# Antibody Recognition of a Mixed Surface on 15-Hydroxyprostaglandin Dehydrogenase

This site on 15-hydroxyprostaglandin dehydrogenase from Euacanthomorphacea sets aromatic and aliphatic side chains among charges of both signs. An antibody Fv must cover the oily patches without stranding polar groups that water would otherwise satisfy. All structures here, and all verdicts on binding, are computed rather than measured.

Target: MALNGKIAVVTGAGLGIGKAITEILLRNGAKVVLLDVNETAGKSLKEAFDKQYGWERTLFLNCDVESEEQIKAAFQKTVETFGGIGILCNNAGILNENEWEKSISINLVGVIRVTYLALEHMNKLTGGRGGVIVNTASLAGLGPLLSCPVYTATKHGVIGFTRAMARVSGSRVPARAGDR

Starting Fv: VH: QVQLTESGPGLVAPSQSLSITCTVSGFSRTNPNVHWVRQPPGKGLEWLVVILFDDSAYYNSALKSRLSISKDNSKSQVFLKMNSLQTDDTAMYYCARRLDMAYWGQGTTLTVSS VL: DIELTQSPATLSVTPGDSVSLSCRASQSVESFLHWYQQKSHESPRLLIKYANILESGIPSRFSGSGSGTDFTLSINSVETEDFGMYFCQQTKKSSWTFGGGTKLEIK

Predicted complex (target, then binder):
Amino acid sequence: MALNGKIAVVTGAGLGIGKAITEILLRNGAKVVLLDVNETAGKSLKEAFDKQYGWERTLFLNCDVESEEQIKAAFQKTVETFGGIGILCNNAGILNENEWEKSISINLVGVIRVTYLALEHMNKLTGGRGGVIVNTASLAGLGPLLSCPVYTATKHGVIGFTRAMARVSGSRVPARAGDR
Amino acid sequence: QVQLTESGPGLVAPSQSLSITCTVSGFSRTNPNVHWVRQPPGKGLEWLVVILFDDSAYYNSALKSRLSISKDNSKSQVFLKMNSLQTDDTAMYYCARRLDMAYWGQGTTLTVSS
Amino acid sequence: DIELTQSPATLSVTPGDSVSLSCRASQSVESFLHWYQQKSHESPRLLIKYANILESGIPSRFSGSGSGTDFTLSINSVETEDFGMYFCQQTKKSSWTFGGGTKLEIK
Repeated sequence: MALNGKIAVVTGAGLGIGKAITEILLRNGAKVVLLDVNETAGKSLKEAFDKQYGWERTLFLNCDVESEEQIKAAFQKTVETFGGIGILCNNAGILNENEWEKSISINLVGVIRVTYLALEHMNKLTGGRGGVIVNTASLAGLGPLLSCPVYTATKHGVIGFTRAMARVSGSRVPARAGDR
Repeated sequence: QVQLTESGPGLVAPSQSLSITCTVSGFSRTNPNVHWVRQPPGKGLEWLVVILFDDSAYYNSALKSRLSISKDNSKSQVFLKMNSLQTDDTAMYYCARRLDMAYWGQGTTLTVSS
Repeated sequence: DIELTQSPATLSVTPGDSVSLSCRASQSVESFLHWYQQKSHESPRLLIKYANILESGIPSRFSGSGSGTDFTLSINSVETEDFGMYFCQQTKKSSWTFGGGTKLEIK
């Protein structure tokens, strides 16, 4: 399998696209850490995956991407459990124009914060083995979603951040499909 | 610097129960994931059980009926209990930290003998 | 349980030789196979995880290869501190199991 021995972290893993990303990673041999604020959904999903793939393939951690301390704790537990991080899928996000500050905090700032903290564990110069970061985006990241101006702004920001990180870092942490 | 130290009774009679302790020192911020592994004299390694930071535990199926694992996070200690000891339970007992077993204690010897 | 068969049981070499140790699984473990070293009167030491990932602090003369059922640990230019027992371990299926070991000894 193409991802055997890889340790993946997925934010917003409890529902929707995050669940689908997790299943694809598991089918390809990865071990997956599921991060979500919804503990009930996350634990239910872990139980389902344990039946299909075995208990040792996944870890669920309740984690709010707005909280730097919770992200740090989640990465420490990931390293303590699986020994490293090789793939990051930034998928957590909301679509809610009435909570525009929170949308920015989760959809853009959360991606930036999670990315920088994951790089600390992936950096080959500090003992990491490199890695891949995949940022989930939508068509709103490539053009306007007219009824959702803040959501559109955050997804354009994610694309801009992804492209800038690939250009200036010189590391092997490229943006992937799904963040477009 | 993280260290693991096993401690136990050394000598136990057949049919009795074992209780051995793994103390994890120098690791104060995250509850550790801890395995128990044993090695009979002159033989290979046998994985027994793991307890995760969230208290989930997973056992060697052949020994599950005789094993239990628990922990006291305030003391950074993990406890292995094994019932109905027989002479073939004589072994060096190790604890190891992280799911990938990257860090091992020095082991404690258990002899089961009349 | 998944059985792991290690061969040879004993391998006698001179420092400077390059060697390969074999581990064969009774069914596919994919890449969920790991290698440990155990010197006399010491605890096991993790060398390689997930078939080919070198653990931090392990010398680069150690390498691992293989997938599925057939795996190899290679030591390029054996040093005197490398003598001892080597065990493979699978973590594909619980209960996790170890191989019987290969003794690497000085000729």

Numbering is sequential along each chain. Antibody residues are marked heavy or light, and all others belong to the target.

## 1. Heavy Arg98 and light Tyr50

The first mutant changes heavy arginine 98 to asparagine and light tyrosine 50 to phenylalanine. The arginine, in CDR-H3, lies against Glu80 and Gly83; the tyrosine, in CDR-L2, against Gly5 and Lys31. When the swaps are modeled, the complex is greatly destabilized. No reliable pose emerges, perhaps because asparagine lacks arginine's reach and guanidinium group.

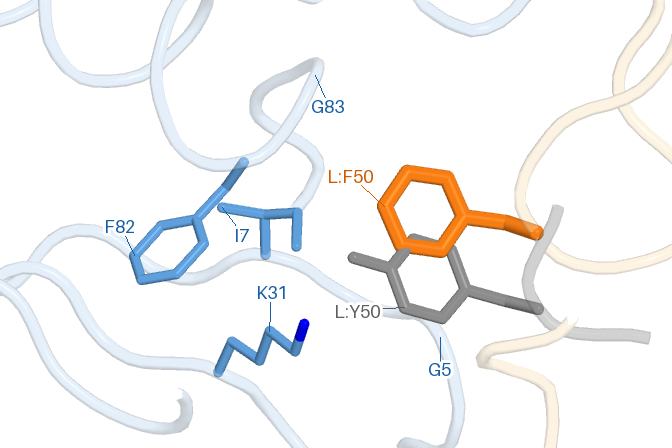
Light tyrosine 50 to phenylalanine near Gly5 and Lys31, with the old side chain gray, the new one orange and target residues blue. These views use one predicted model apiece and draw its polar contacts as dashes; the description keeps to bonds found in a majority of the models.

## 2. Heavy Phe27 and light Glu30

This mutant changes heavy phenylalanine 27 to arginine and light glutamate 30 to glutamine, CDR1 positions touching Glu80 and Met1 respectively. Versus the running best, still the starting Fv, it is predicted to bind worse. The arginine finds no lasting partner and the glutamine only grazes Met1, although heavy Arg97 now meets Glu80. A flexible cation may be a poor substitute for a flat ring.

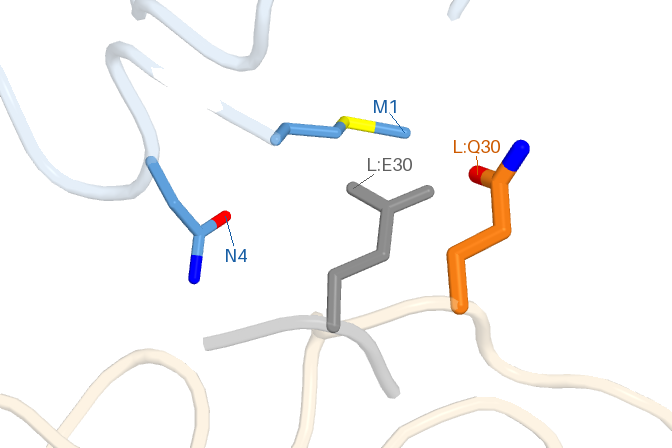
Light glutamate 30 to glutamine beside Met1 and Asn4.

## 3. Heavy Asn33 and light Phe32

Heavy asparagine 33 to aspartate alters a hydrogen-bond partner of Thr81, while light phenylalanine 32 to tyrosine alters a ring resting on Arg57. With both present, predicted binding appears sharply diminished. The pose is too uncertain to interpret, but aspartate could be repelled by Glu80, and the added hydroxyl could be hard to accommodate.

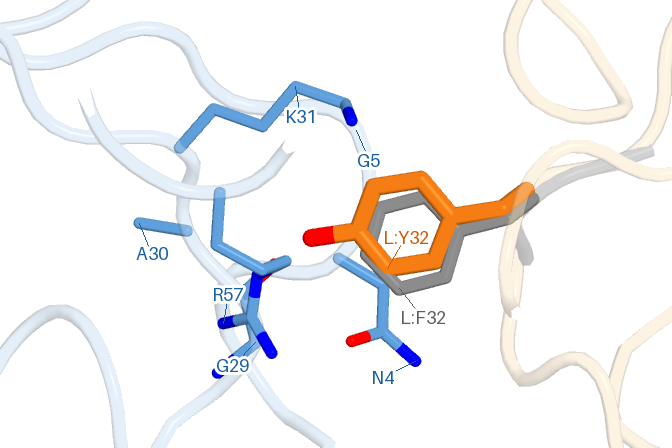
Light phenylalanine 32 to tyrosine, overlaid on the earlier pose near Lys31 and Arg57.

## 4. Heavy Phe27 and light Tyr50

The binder is changed by heavy phenylalanine 27 to lysine, at the Glu80 contact, and light tyrosine 50 to phenylalanine, over Gly5 and Lys31. What follows for predicted binding is impairment. The lysine, like arginine before it, fails to engage. Light Phe50 keeps both neighbors and forms a backbone hydrogen bond with Asn4. Since a pose survives this light swap, the first mutant's collapse more likely reflects losing heavy Arg98.

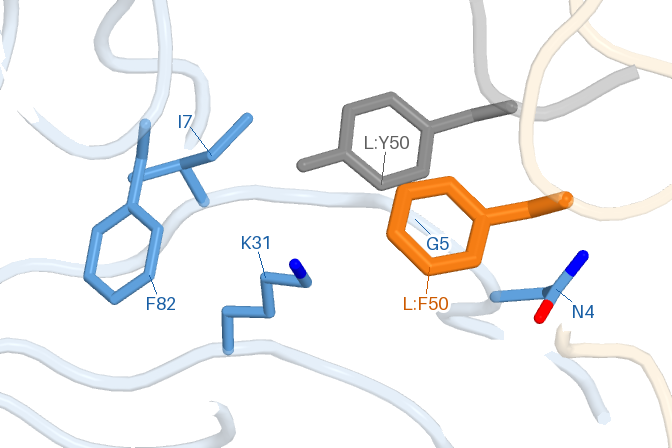
Light tyrosine 50 to phenylalanine among Asn4, Gly5 and Lys31.

## 5. Heavy Arg98 and light Lys49

Heavy arginine 98 to lysine retains the charge beside Glu80 and Gly83; light lysine 49 to leucine replaces a framework residue without steady target contact. In the model, the complex is severely destabilized. No dependable pose remains, suggesting that charge alone cannot replace the broad guanidinium, though the framework swap may contribute.

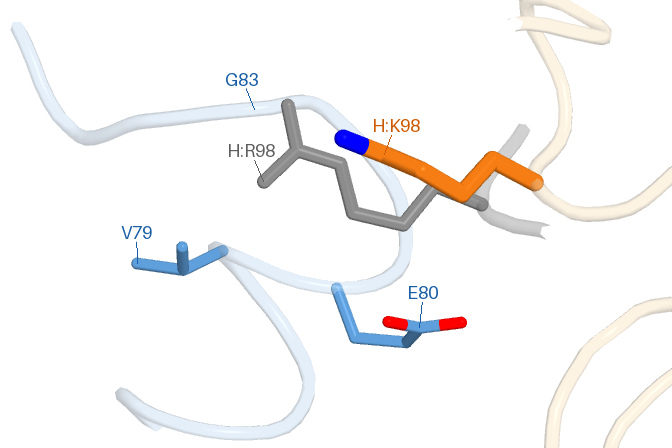
Heavy arginine 98 to lysine near Val79, Glu80 and Gly83.

## 6. Light Glu30 and Phe32

Two CDR-L1 swaps, light glutamate 30 to alanine and light phenylalanine 32 to arginine, replace the side chains touching Met1 and Arg57. Against the running best, the mutant is expected to bind far worse. Its placement is unresolved. Removing an acid and adding a base near Lys31 and Arg57 plausibly creates repulsion, besides sacrificing a nonpolar ring.

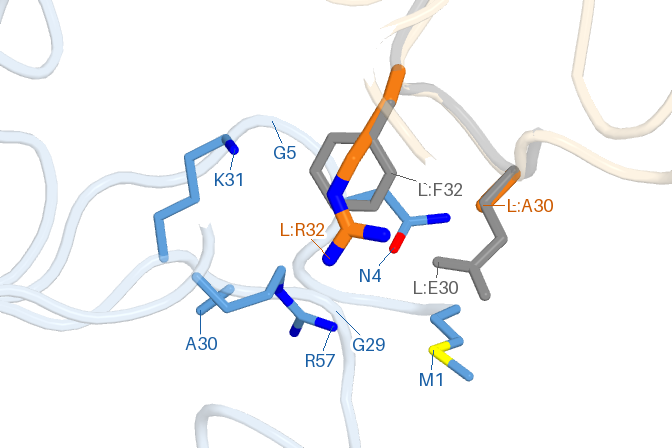
Light phenylalanine 32 to arginine and glutamate 30 to alanine, overlaid on the earlier pose near Met1, Lys31 and Arg57.

## 7. Heavy Leu99 and light Ser94

Next come heavy leucine 99 to glutamine and light serine 94 to arginine. The leucine nestles against Trp55, Thr81 and Phe82, sharing a main-chain hydrogen bond with Thr81; the serine skims Trp55. With these swaps, modeled binding appears greatly diminished. No convincing pose is found. Burying an amide among aromatic rings is probably costly, and arginine may crowd Trp55.

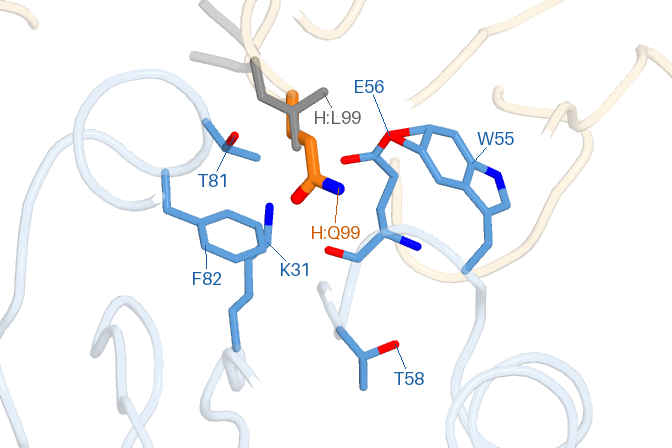
Heavy leucine 99 to glutamine among Trp55, Thr81 and Phe82.

## 8. Heavy Arg98 and light Ile53

Heavy arginine 98 to lysine, beside Glu80 and Gly83, now accompanies light isoleucine 53 to arginine, where the old side chain brushes Gly5 and Arg129. The predicted consequence is severe impairment. Again the pose is indeterminate. Repulsion from Arg129 is possible, but every mutant lacking heavy Arg98 has fared this way, which points toward that shared loss.

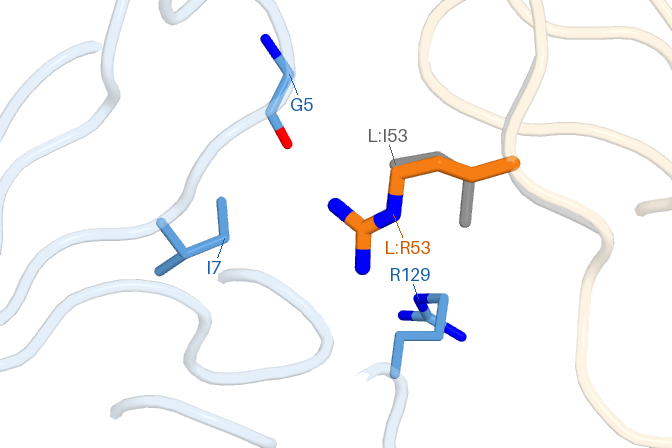
Light isoleucine 53 to arginine, overlaid on the earlier pose near Gly5 and Arg129.

## 9. Light Lys49 and Tyr50

Light lysine 49 to histidine alters a position without lasting contact, and light tyrosine 50 to tryptophan enlarges the ring on Gly5 and Lys31. When these are modeled, the complex is destabilized. The histidine stays unengaged, while the tryptophan extends to Asn4 and Gly29. Glu80 exchanges heavy Phe27 for heavy Arg97, so the larger ring may nudge the whole Fv.

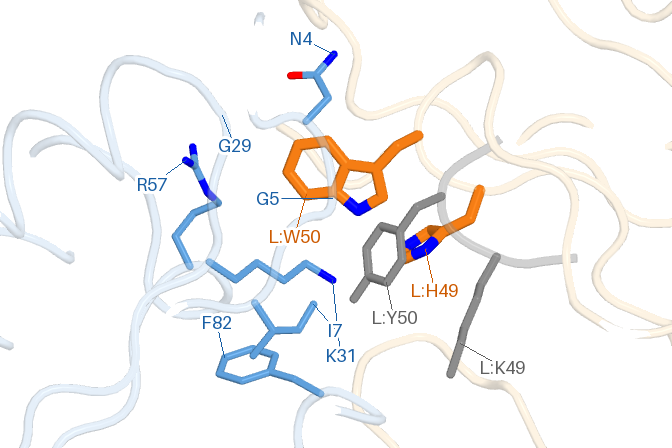
Light tyrosine 50 to tryptophan and lysine 49 to histidine near Asn4, Gly5, Gly29 and Lys31.

## 10. Light Ser31 and Lys93

This mutant combines light serine 31 to glycine with light lysine 93 to alanine. The serine rests on Asn4, and the lysine, in CDR-L3, grazes Glu56. Versus the running best, it is predicted to bind better, and both swaps are carried forward. The glycine backbone hydrogen-bonds to Asn4, and light Ser94 gains a backbone hydrogen bond with Trp55, though the alanine has no steady contact. Smaller side chains may let both loops approach more closely.

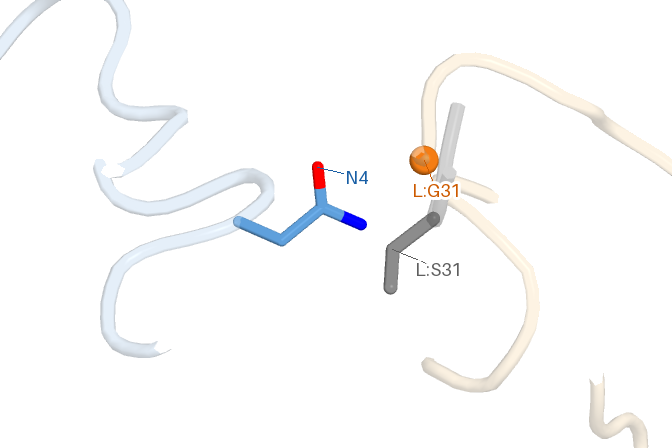
Light serine 31 to glycine beside Asn4.

## 11. Heavy Arg29 and Leu52

Heavy arginine 29 to histidine replaces an unengaged CDR-H1 residue; heavy leucine 52 to methionine replaces one skimming Trp55 from CDR-H2. In their presence, computed binding appears enhanced, making this the running best. The histidine settles on Gln76, while the methionine only brushes Trp55 and Thr81. Heavy Thr30 now meets Glu80, with which heavy Asn33 gains a backbone hydrogen bond. CDR-H1 seems better seated along the helix, though neither swap is tested alone.

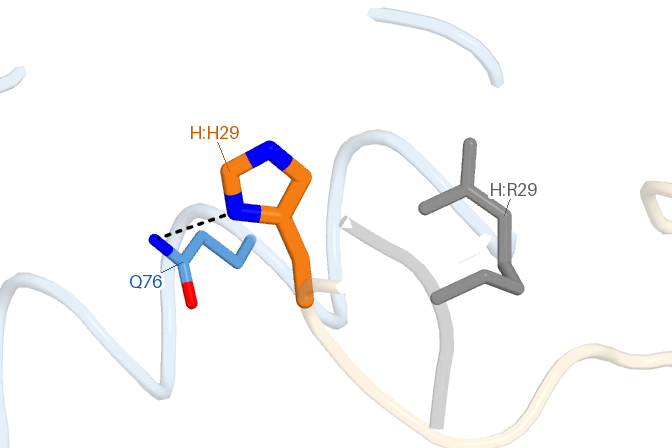
Heavy arginine 29 to histidine beside Gln76, with the old binder overlaid on the new pose.

## 12. Heavy Thr30 and light Ala93

The binder is changed by heavy threonine 30 to asparagine, at a contact with Lys77 and Glu80, and light alanine 93 to lysine, at the fringe of Glu56. No net effect on binding is predicted, and neither swap is kept. The asparagine merely grazes Gln76, and the lysine is unengaged. The backbone hydrogen bonds of heavy Asn33 and light Ser94 disappear, as does a contact between light Phe32 and Met1, so the contacts do not explain the tie.

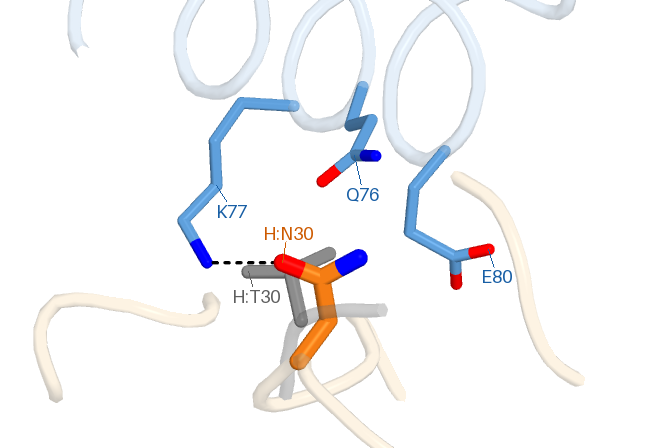
Heavy threonine 30 to asparagine near Gln76, Lys77 and Glu80.

## 13. Heavy Asp100 and light Ala93

Heavy aspartate 100 to tyrosine and light alanine 93 to aspartate alter CDR3 residues that lightly touch Thr81 through Gly83 and Glu56, respectively. When they are modeled, the complex is destabilized. The tyrosine hydrogen-bonds to the Gly83 backbone, and the aspartate meets Glu56, an unpromising pairing of acids. The pose shifts: heavy Arg98 gains a salt bridge with Glu80, but heavy Phe27, His29 and Thr30 lose their hold on Gln76 and Glu80, apparently outweighing the gains.

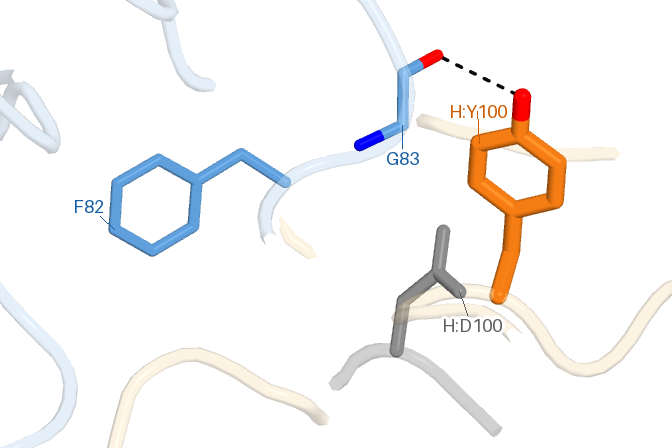
Heavy aspartate 100 to tyrosine beside Phe82 and Gly83.

## 14. Heavy Asn31 and Ala102

Heavy asparagine 31 to aspartate alters a residue grazing Glu80, and heavy alanine 102 to leucine one without steady contact. Compared with the running best, the mutant is predicted to bind about equally well and is not adopted. Both positions remain peripheral, which probably explains their tolerance, although heavy Leu99 loses contact with Glu56 and light Phe32 with Met1.

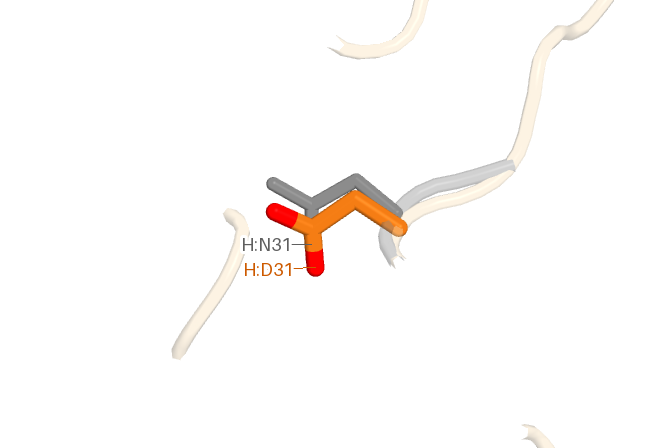
Heavy asparagine 31 to aspartate, with no target residue close enough to be drawn.

## What the target asks of a binder

The best design overall is mutant 11, carrying light Gly31 and Ala93 with heavy His29 and Met52. It is predicted to bind far better than the start, with a confidently modeled interface.

Final Fv: VH: QVQLTESGPGLVAPSQSLSITCTVSGFSHTNPNVHWVRQPPGKGLEWLVVIMFDDSAYYNSALKSRLSISKDNSKSQVFLKMNSLQTDDTAMYYCARRLDMAYWGQGTTLTVSS VL: DIELTQSPATLSVTPGDSVSLSCRASQSVEGFLHWYQQKSHESPRLLIKYANILESGIPSRFSGSGSGTDFTLSINSVETEDFGMYFCQQTKASSWTFGGGTKLEIK

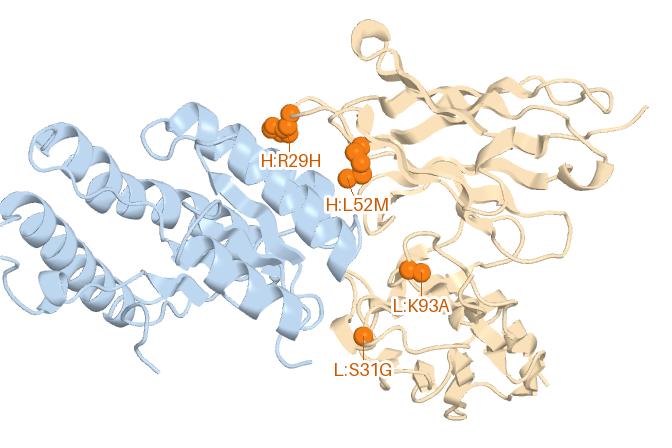
The final complex, with the target pale blue, the binder pale orange and side chains differing from the start as orange spheres.

The predictions favor nonpolar cover for Trp55, supplied by heavy Trp47, Val50, Tyr58 and Leu99 and light Trp96, with heavy Phe53 over Leu59 and Leu61. Along the helix they favor heavy Phe27, Arg98 and salt-bridging Arg97 at Glu80, a neutral amide at heavy 33 for Thr81, and histidine at heavy 29 for Gln76. Near the target's amino terminus, they favor glycine at light 31, phenylalanine at light 32 and tyrosine at light 50.

Because swaps come in pairs, the cautions are inferences. The models discourage replacing heavy Arg98, even with lysine, putting cations at heavy 27, making heavy 99 or light 32 more polar, and adding bulk at heavy 100 or light 50, where new local contacts may cost established ones elsewhere.